Scientist: The target is a response regulator transcription factor from Actinomycetes, possibly just one domain of it.

Target sequence: MRLLEHVHDRRTRDDAAADRLSGQEAKVVTRVARGWTNNEVAADLNLSLSTVKTHLGRIQDKLSLRNRVEIAAWAWEHGIVR

Starting nanobody, numbered sequentially along the chain: QVQLVESGGGLVRTGGSLRLSCAASGSISSIFLWKWYRQAPGLQREWIATILNGEFIVYASSVEGRFTGSRENEETVYLYLNNLEPEDTAVYYCEVRMRGTRDTYWGQGTQVTVSS

The two are predicted to dock like this:
């Protein structure tokens, strides 16, 4: 397998996973990438704390990420917030 | 292979408003995300906003609350610039990033000039 083809295939899978994020989930990702707490995210997006936690779980499932540090890293790596 | 055309720039007084547009043609179904940037003379480009899945999902803190955007359709996005200040003077660009390859395309930009 050529290196460039392998990198392209991984990027295609990552892009497809990001497409499965809802608009609200994508907004939560961006606030987590800024280092905001769940309470800060909830206030900014006018959501309950429990709803924010539900979104975080769905984001982790859809992107195959284990925690909020990985969510933040993912957003920066993919140029979502820069 | 996407071509982008920004428009809607112009000269406006402090406190004024403008609507910018970015129109894409070509392989638009392959666009992964759109971004707005601006660049003042002699400065680095400044990221302004990101559009993912047809929504403006985040704005840079320097413009949040003053700039808002919307997607008109799959080939056109708007950026509304409100309460403009002289430091908002810049060439405004849209950028798209393609799925998979991560290739990026930029338009030629549209000039916004804010006079005091």
């Amino acid at each position: 397998m050529r290196l460039l083809e392998h990198v392209h295939d991984r990027r295609t899978r990552d892009d497809a996973a990001a497409d499965r994020l809802s608009g609200q989930e994508a907004k939560v990702v961006t606030r987590v990438a800024r280092g905001w707490t769940n309470n800060e995210v909830a206030a900014d997006l006018n959501l309950s704390l429990s709803t924010v936690k539900t979104h975080l779980g769905r984001i982790q499932d859809k992107l195959s990420l284990r925690n909020r540090v990985e969510i933040a890293a993912w957003a920066w790596e993919h140029g979502i917030v820069r | 292979q996407v071509q982008l055309v920004e428009s809607g720039g112009g000269l406006v007084r402090t406190g004024g408003s403008l609507r910018l547009s970015c129109a894409a043609s070509g392989s638009i179904s392959s666009i992964f995300l759109w971004k707005w940037y601006r660049q003042a003379p002699g400065l680095q480009r400044e990221w302004i906003a990101t559009i993912l899945n047809g929504e403006f999902i985040v704005y840079a803190s320097s413009v949040e609350g003053r700039f808002t955007g919307s997607r008109e359709n799959e080939e056109t996005v708007y950026l509304y610039l409100n309460n403009l200040e002289p430091e908002d003077t810049a060439v405004y660009y849209c950028e798209v990033r393609m799925r998979g390859t991560r290739d990026t395309y930029w338009g030629q930009g549209t000039q916004v000039t804010v006079s005091s």

All structures and binding outcomes here are computer predictions, not measurements.

The first mutant changes the nanobody's Lys35 to Ala, Leu52 to Val and Arg99 to His. Lys35 hydrogen-bonds to the target backbone at Gly79 and Arg82, Leu52 grazes target Ala26, and Arg99 forms a salt bridge with target Asp19. How does it fare?

Colleague: The calculation strongly disfavors it and finds no reliable pose. Losing two polar anchors may be the cause, but the mutations can't be separated.

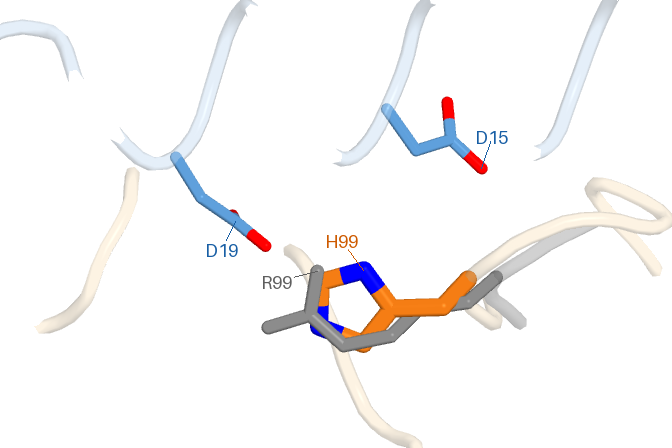
Arg99 to His near target Asp15 and Asp19, overlaid on the earlier pose, with the old side chain gray, the new one orange and target residues blue. Dashes in these pictures mark polar contacts in a single prediction; a bond that most other predictions lack is treated as absent in the text.

Scientist: What about Arg97 to Leu with Arg102 to Tyr, in CDR3? Both arginines hydrogen-bond to target His78, and Arg102 also pairs with Asp15 and lies against Arg11.

Colleague: That is heavily disfavored, with no trustworthy complex. Stripping two positive charges probably suits this aspartate-rich stretch poorly.

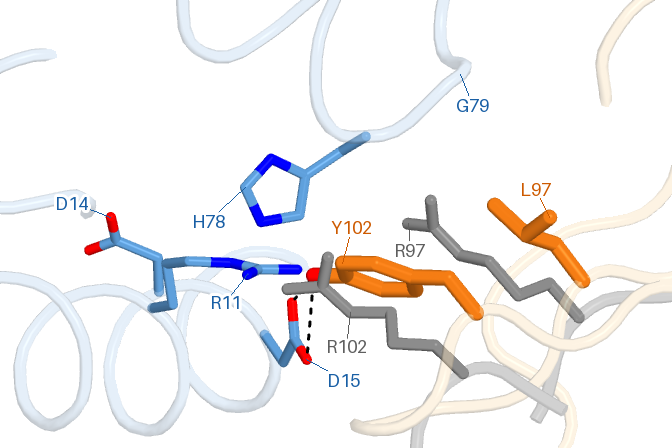
Arg97 to Leu and Arg102 to Tyr near target Arg11, Asp15 and His78.

Scientist: Val58, in CDR2, rests on target Thr30. How about Val58 to Phe?

Colleague: It is strongly disfavored, and the docking becomes uncertain. The ring may not fit the starting arrangement.

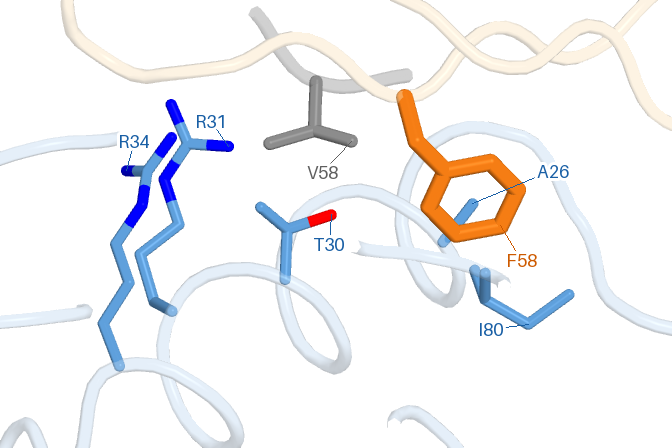
Val58 to Phe near target Thr30, Arg31 and Arg34.

Scientist: Take Phe32 to Tyr, Lys35 to Phe and Glu55 to Ile. Phe32, in CDR1, packs against target Asp15 and Ala18, Lys35 holds the target's tail, and Glu55 pairs with target Lys27.

Colleague: The calculation plainly disfavors it. Tyr32 keeps the old packing, Phe35 leans on target Arg82 and Ile55 on Gly23. Nanobody Tyr37 gains a hydrogen bond, but Asn53 and Tyr59 each lose one. The new greasy contacts probably fail to repay the lost polar ones.

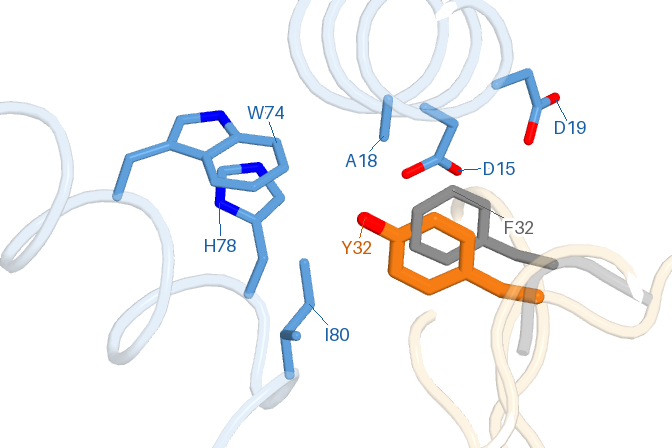
Phe32 to Tyr near target Asp15 and Ala18.

Scientist: And Arg102 to Lys alone, at the residue touching target Arg11, Asp15 and His78?

Colleague: The calculation is about indifferent, so the starting design remains the current lead. Lys102 keeps only the Arg11 contact, while nanobody Arg97 leaves His78 to pair with Asp15, perhaps compensating.

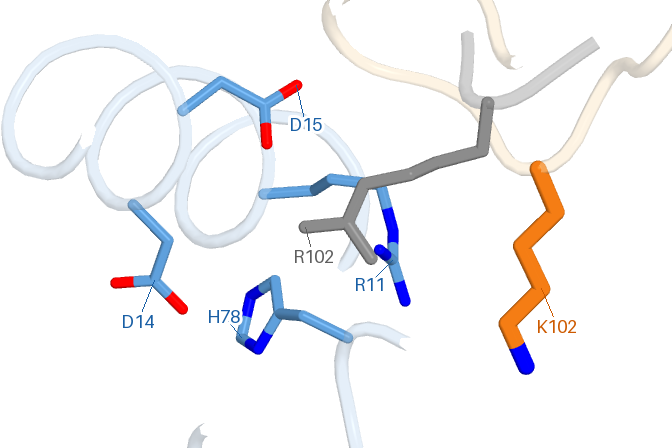
Arg102 to Lys near target Arg11, Asp15 and His78.

Scientist: Now Asn53 to Asp, Phe56 to Thr and Tyr59 to Phe, all in CDR2. Asn53 bonds to the target backbone at Ala18 and Leu21, Phe56 skims Lys27, and Tyr59's backbone bonds to Arg34.

Colleague: They are sharply disfavored, leaving no dependable pose. Aspartate cannot donate hydrogen bonds as asparagine does, which is one possible cause.

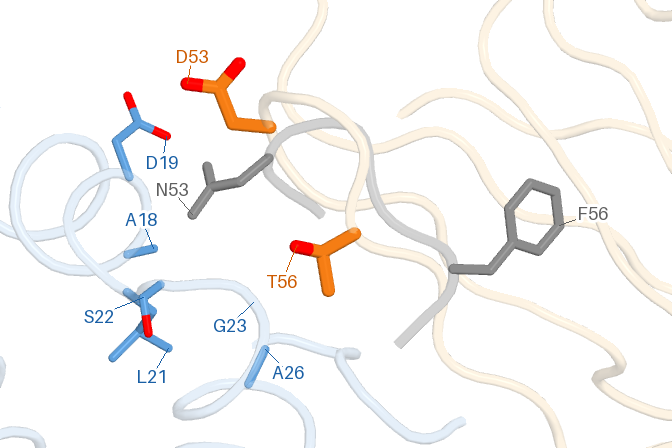
Asn53 to Asp and Phe56 to Thr near target Ala18, Leu21 and Ala26.

Scientist: What of Phe32 to Leu, Val58 to Pro and Arg102 to Ser? The old residues touch target Asp15 and Ala18, Thr30, and Arg11, Asp15 and His78, respectively.

Colleague: This mutant is strongly disfavored and has no clear placement. Proline could distort CDR2, or the lost charge could matter.

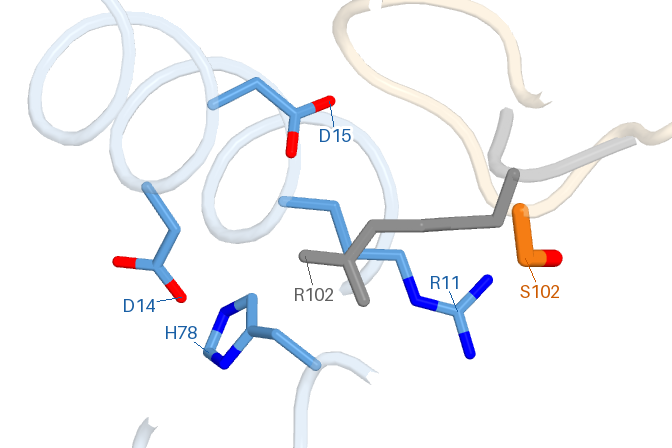
Arg102 to Ser near target Arg11, Asp15 and His78, overlaid on the earlier pose.

Scientist: Suppose we take only Lys35 to His, where lysine bonds to target Gly79 and Arg82.

Colleague: It is neither favored nor disfavored, and isn't kept. The nanobody docks differently, with His35 bonding to target Arg66 and Glu70, so this doesn't show that histidine can do lysine's job.

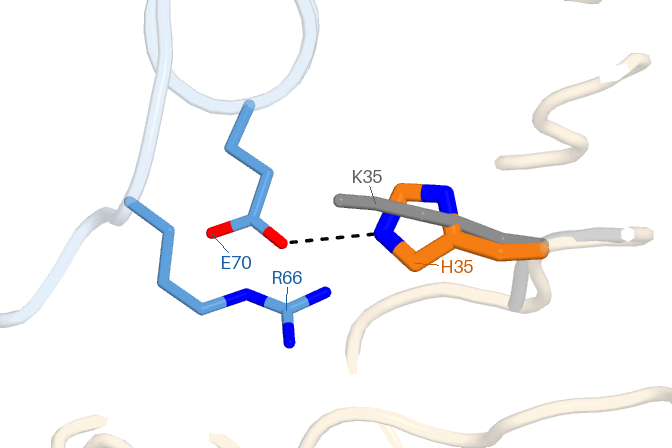
Lys35 to His near target Arg66 and Glu70, with the old binder overlaid on the new pose.

Scientist: How about Leu52 to Met, Arg99 to Thr and Thr101 to Ala? Leu52 grazes target Ala26, Arg99 pairs with Asp19, and Thr101 brushes His8 and Arg11.

Colleague: The calculation disfavors that heavily. All three new residues make only glancing contact, and nanobody Asn53 and Arg97 each lose a hydrogen bond. Arg97 picks up target Asp15, but the missing Asp19 salt bridge may outweigh that.

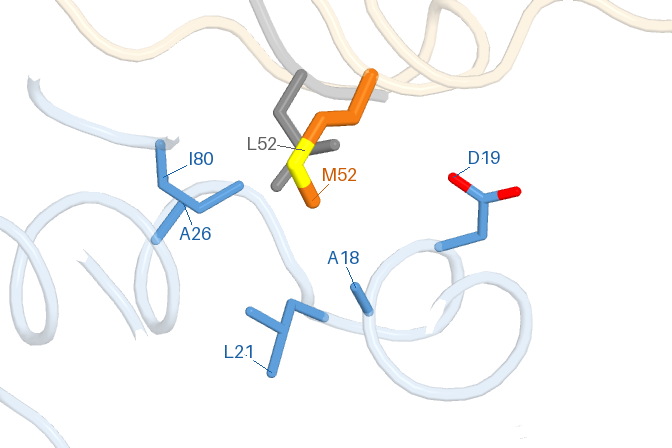
Leu52 to Met near target Ala18, Leu21 and Ile80.

Scientist: And Phe56 to Ala, where the ring only skims target Lys27?

Colleague: It is clearly favored and becomes the current lead. Ala56 hardly touches the target either, but nanobody Leu33 now packs on target Ile80, Arg99 packs on Asp15, and Arg102's like-charge encounter with Arg11 eases. Shedding an idle ring may let the loops settle.

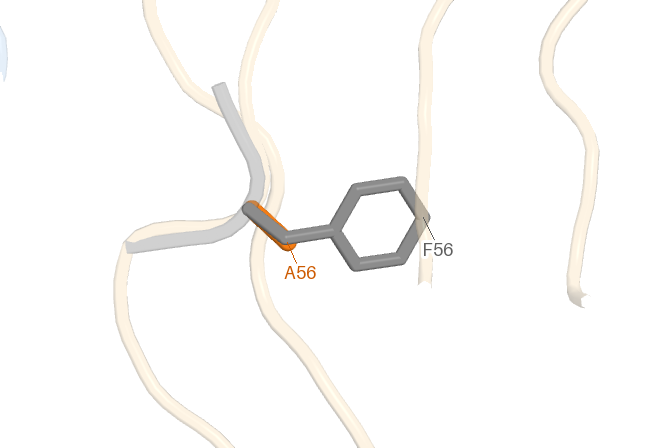
Phe56 to Ala, with no target residue close enough to be drawn.

Scientist: On that lead, try Lys35 to Glu and Arg102 to Ser. Lys35 bonds to target Gly79 and Arg82, while Arg102 contacts Arg11, Asp15 and His78.

Colleague: The pair is strongly disfavored, with no credible pose. Glutamate is likely a poor partner for backbone oxygens, and serine cannot form a salt bridge.

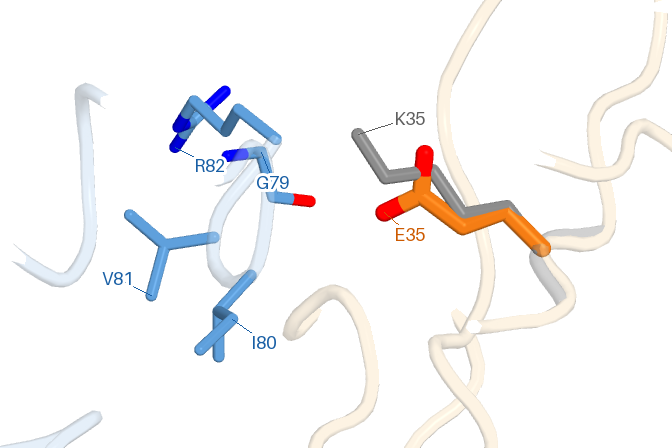
Lys35 to Glu near target Gly79 and Arg82, overlaid on the earlier pose.

Scientist: What does Val58 to Phe do with Ala56 present? The valine still rests on target Thr30.

Colleague: The calculation strongly disfavors it. The ring reaches target Thr30, Arg31, Arg34 and Val81, but nanobody Thr50 stops packing on Ile80 and Tyr59 loses its bond to Arg34. Here the bulk seems to displace its neighbors.

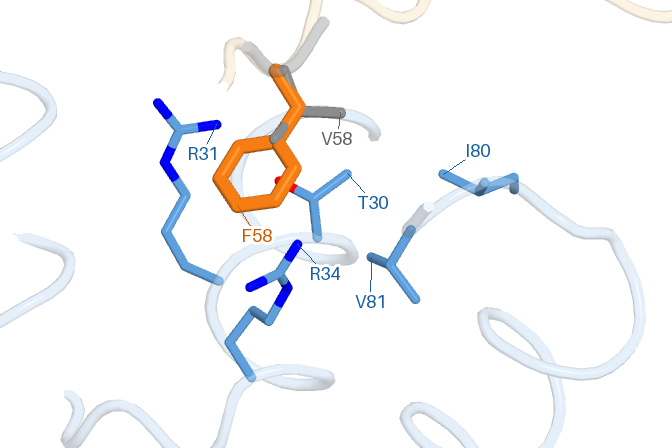
Val58 to Phe near target Thr30, Arg31, Arg34 and Val81.

Scientist: Consider Phe32 to Leu, Gly54 to Pro and Val58 to Phe. Phe32 packs on target Asp15, Ala18 and His78, Gly54 has no steady contact, and Val58 meets Thr30.

Colleague: This is clearly favored, and all three enter the current lead. The pose shifts, seating Phe58 on target Ala26, Val29, Ile80 and Val81, while Leu32 touches lightly and Pro54 stays clear. Nanobody Tyr37 engages target Arg82 and Leu52 meets Ala17, though Glu55's salt bridge and some Ile80 packing go. Since Phe58 was disfavored alone, one or both companions probably help it reach this hydrophobic patch.

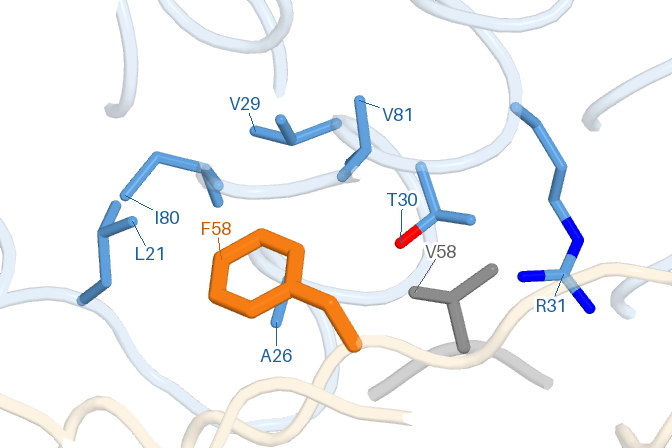
Val58 to Phe near target Ala26, Val29, Ile80 and Val81.

Scientist: Next, Lys35 to Gln and Asn53 to Arg. Both old residues bond to the target backbone, Lys35 at Gly79 and Arg82, Asn53 at Ala18 and Leu21.

Colleague: They are heavily disfavored, and no convincing complex emerges. Glutamine lacks the charge, and arginine may be too long for asparagine's place.

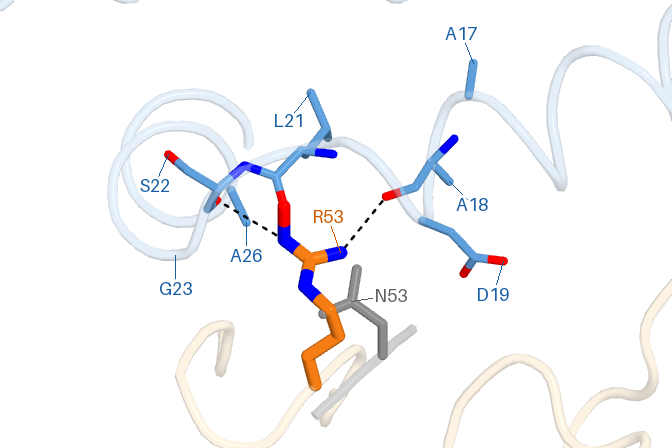
Asn53 to Arg near target Ala18 and Leu21.

Scientist: What about Ala56 to Ile and Phe58 to Glu? Ala56 now packs on target Leu21, and Phe58 covers the hydrophobic patch.

Colleague: Strongly disfavored, with the pose unresolved. Burying a charge in that patch is probably costly, and isoleucine may add crowding.

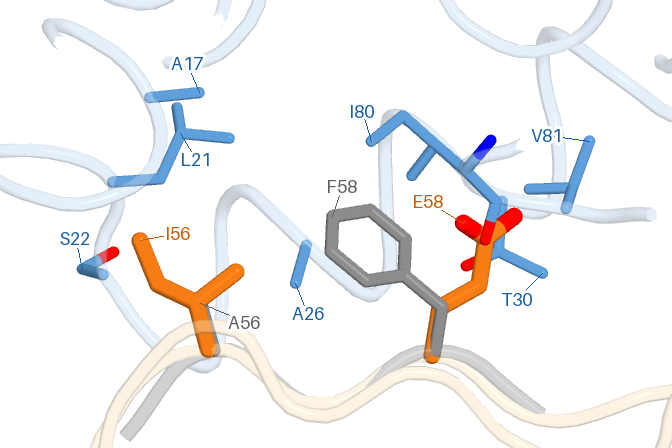
Ala56 to Ile and Phe58 to Glu near target Leu21, Ala26 and Ile80, overlaid on the earlier pose.

Scientist: And Glu55 to Arg, Ala56 to Val and Phe58 to Tyr? Glu55 brushes target Ser22 and Gly23, and the others sit on Leu21 and the patch.

Colleague: The calculation sharply disfavors them and offers no firm pose. A charge reversal, added bulk or a buried hydroxyl could each be responsible.

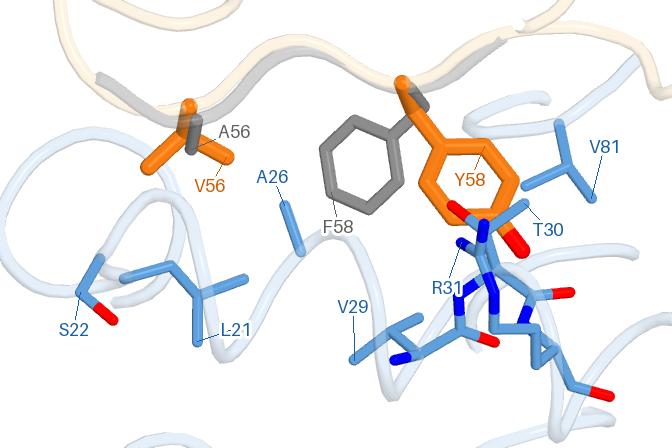
Ala56 to Val and Phe58 to Tyr near target Leu21, Ala26 and Val29, overlaid on the earlier pose.

Scientist: Arg97 now pairs with target Asp14 and bonds to the His78 backbone. How does Arg97 to His fare?

Colleague: It is strongly disfavored, without a reliable docking. Shorter and mostly neutral, histidine probably cannot span those partners.

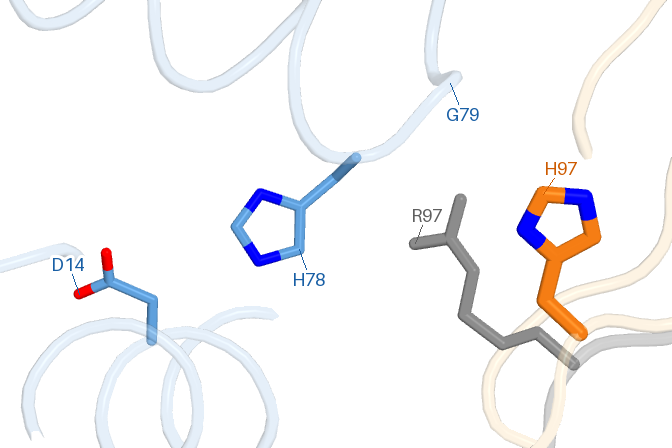
Arg97 to His near target Asp14 and His78.

Scientist: And Ala56 to Pro, at the contact with target Leu21?

Colleague: That is heavily disfavored. The nanobody adopts a different pose, with Pro56 on target Ala33, Arg34 and Gly35. Proline's constrained backbone may not suit this part of CDR2.

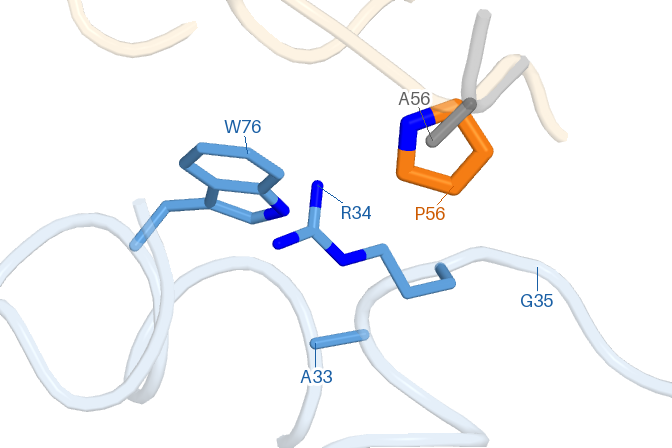
Ala56 to Pro near target Ala33, Arg34 and Gly35, with the old binder overlaid on the new pose.

Scientist: Take Ile57 to Phe with Arg102 to Lys. Ile57 grazes target Ala26, while Arg102 pairs with Asp14 and Asp15 and lies against the like-charged Arg11.

Colleague: The calculation clearly favors it, and both are kept. Phe57 only brushes target Ala26 and Thr30, and Lys102 gives up the salt bridges and sits near Arg10. Nanobody Ala56 and Gly100 lose contacts too, so the contacts don't explain the gain.

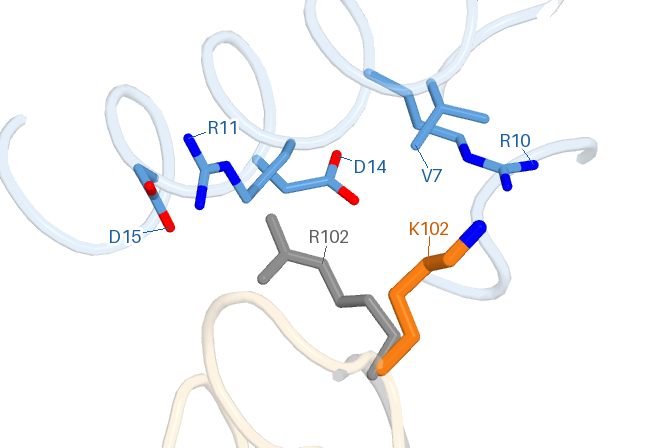
Arg102 to Lys near target Arg10, Arg11, Asp14 and Asp15.

Scientist: Which design is best overall?

Colleague: That one, carrying Leu32, Pro54, Ala56, Phe57, Phe58 and Lys102. It is strongly favored over the start, with a confidently predicted interface.

Final sequence: QVQLVESGGGLVRTGGSLRLSCAASGSISSILLWKWYRQAPGLQREWIATILNPEAFFYASSVEGRFTGSRENEETVYLYLNNLEPEDTAVYYCEVRMRGTKDTYWGQGTQVTVSS

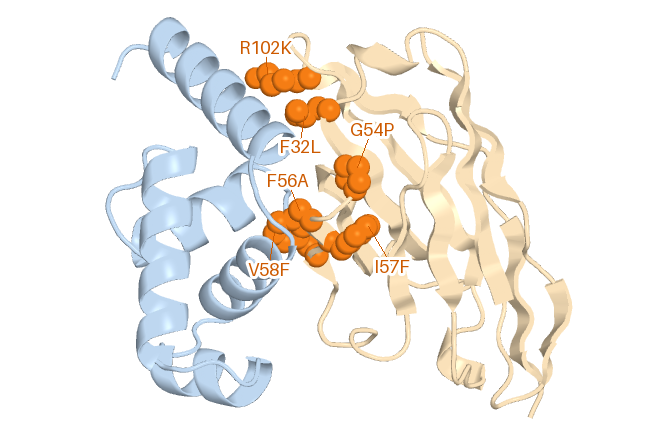
The whole final complex, with the target pale blue, the nanobody pale orange and the side chains that differ from the start as orange spheres.

Scientist: So what does this target want from a binder?

Colleague: The predictions favor hydrogen bonds to its exposed backbone, from nanobody Lys35, Tyr37 and Thr50 at the tail, Arg97 at His78, and Asn53 at Ala18 and Leu21. They favor complementary charges, with nanobody Arg99 facing target Asp15 and Asp19, and Glu64 facing Arg31 and Arg34. For packing, they favor nanobody Trp47 on the tail, Leu52 on target Ala17 and Ala18, and Phe58 on Ala26, Val29 and Ile80, though that ring is favored only alongside Leu32 and Pro54.

Keep nanobody position 56 small and 102 positive. Avoid proline at 56, histidine at 97 and, more tentatively because those mutations came in groups, polar side chains at 58 or replacements for Asn53 and Arg99. No substitute for Lys35 improves predicted binding in any mutant tried.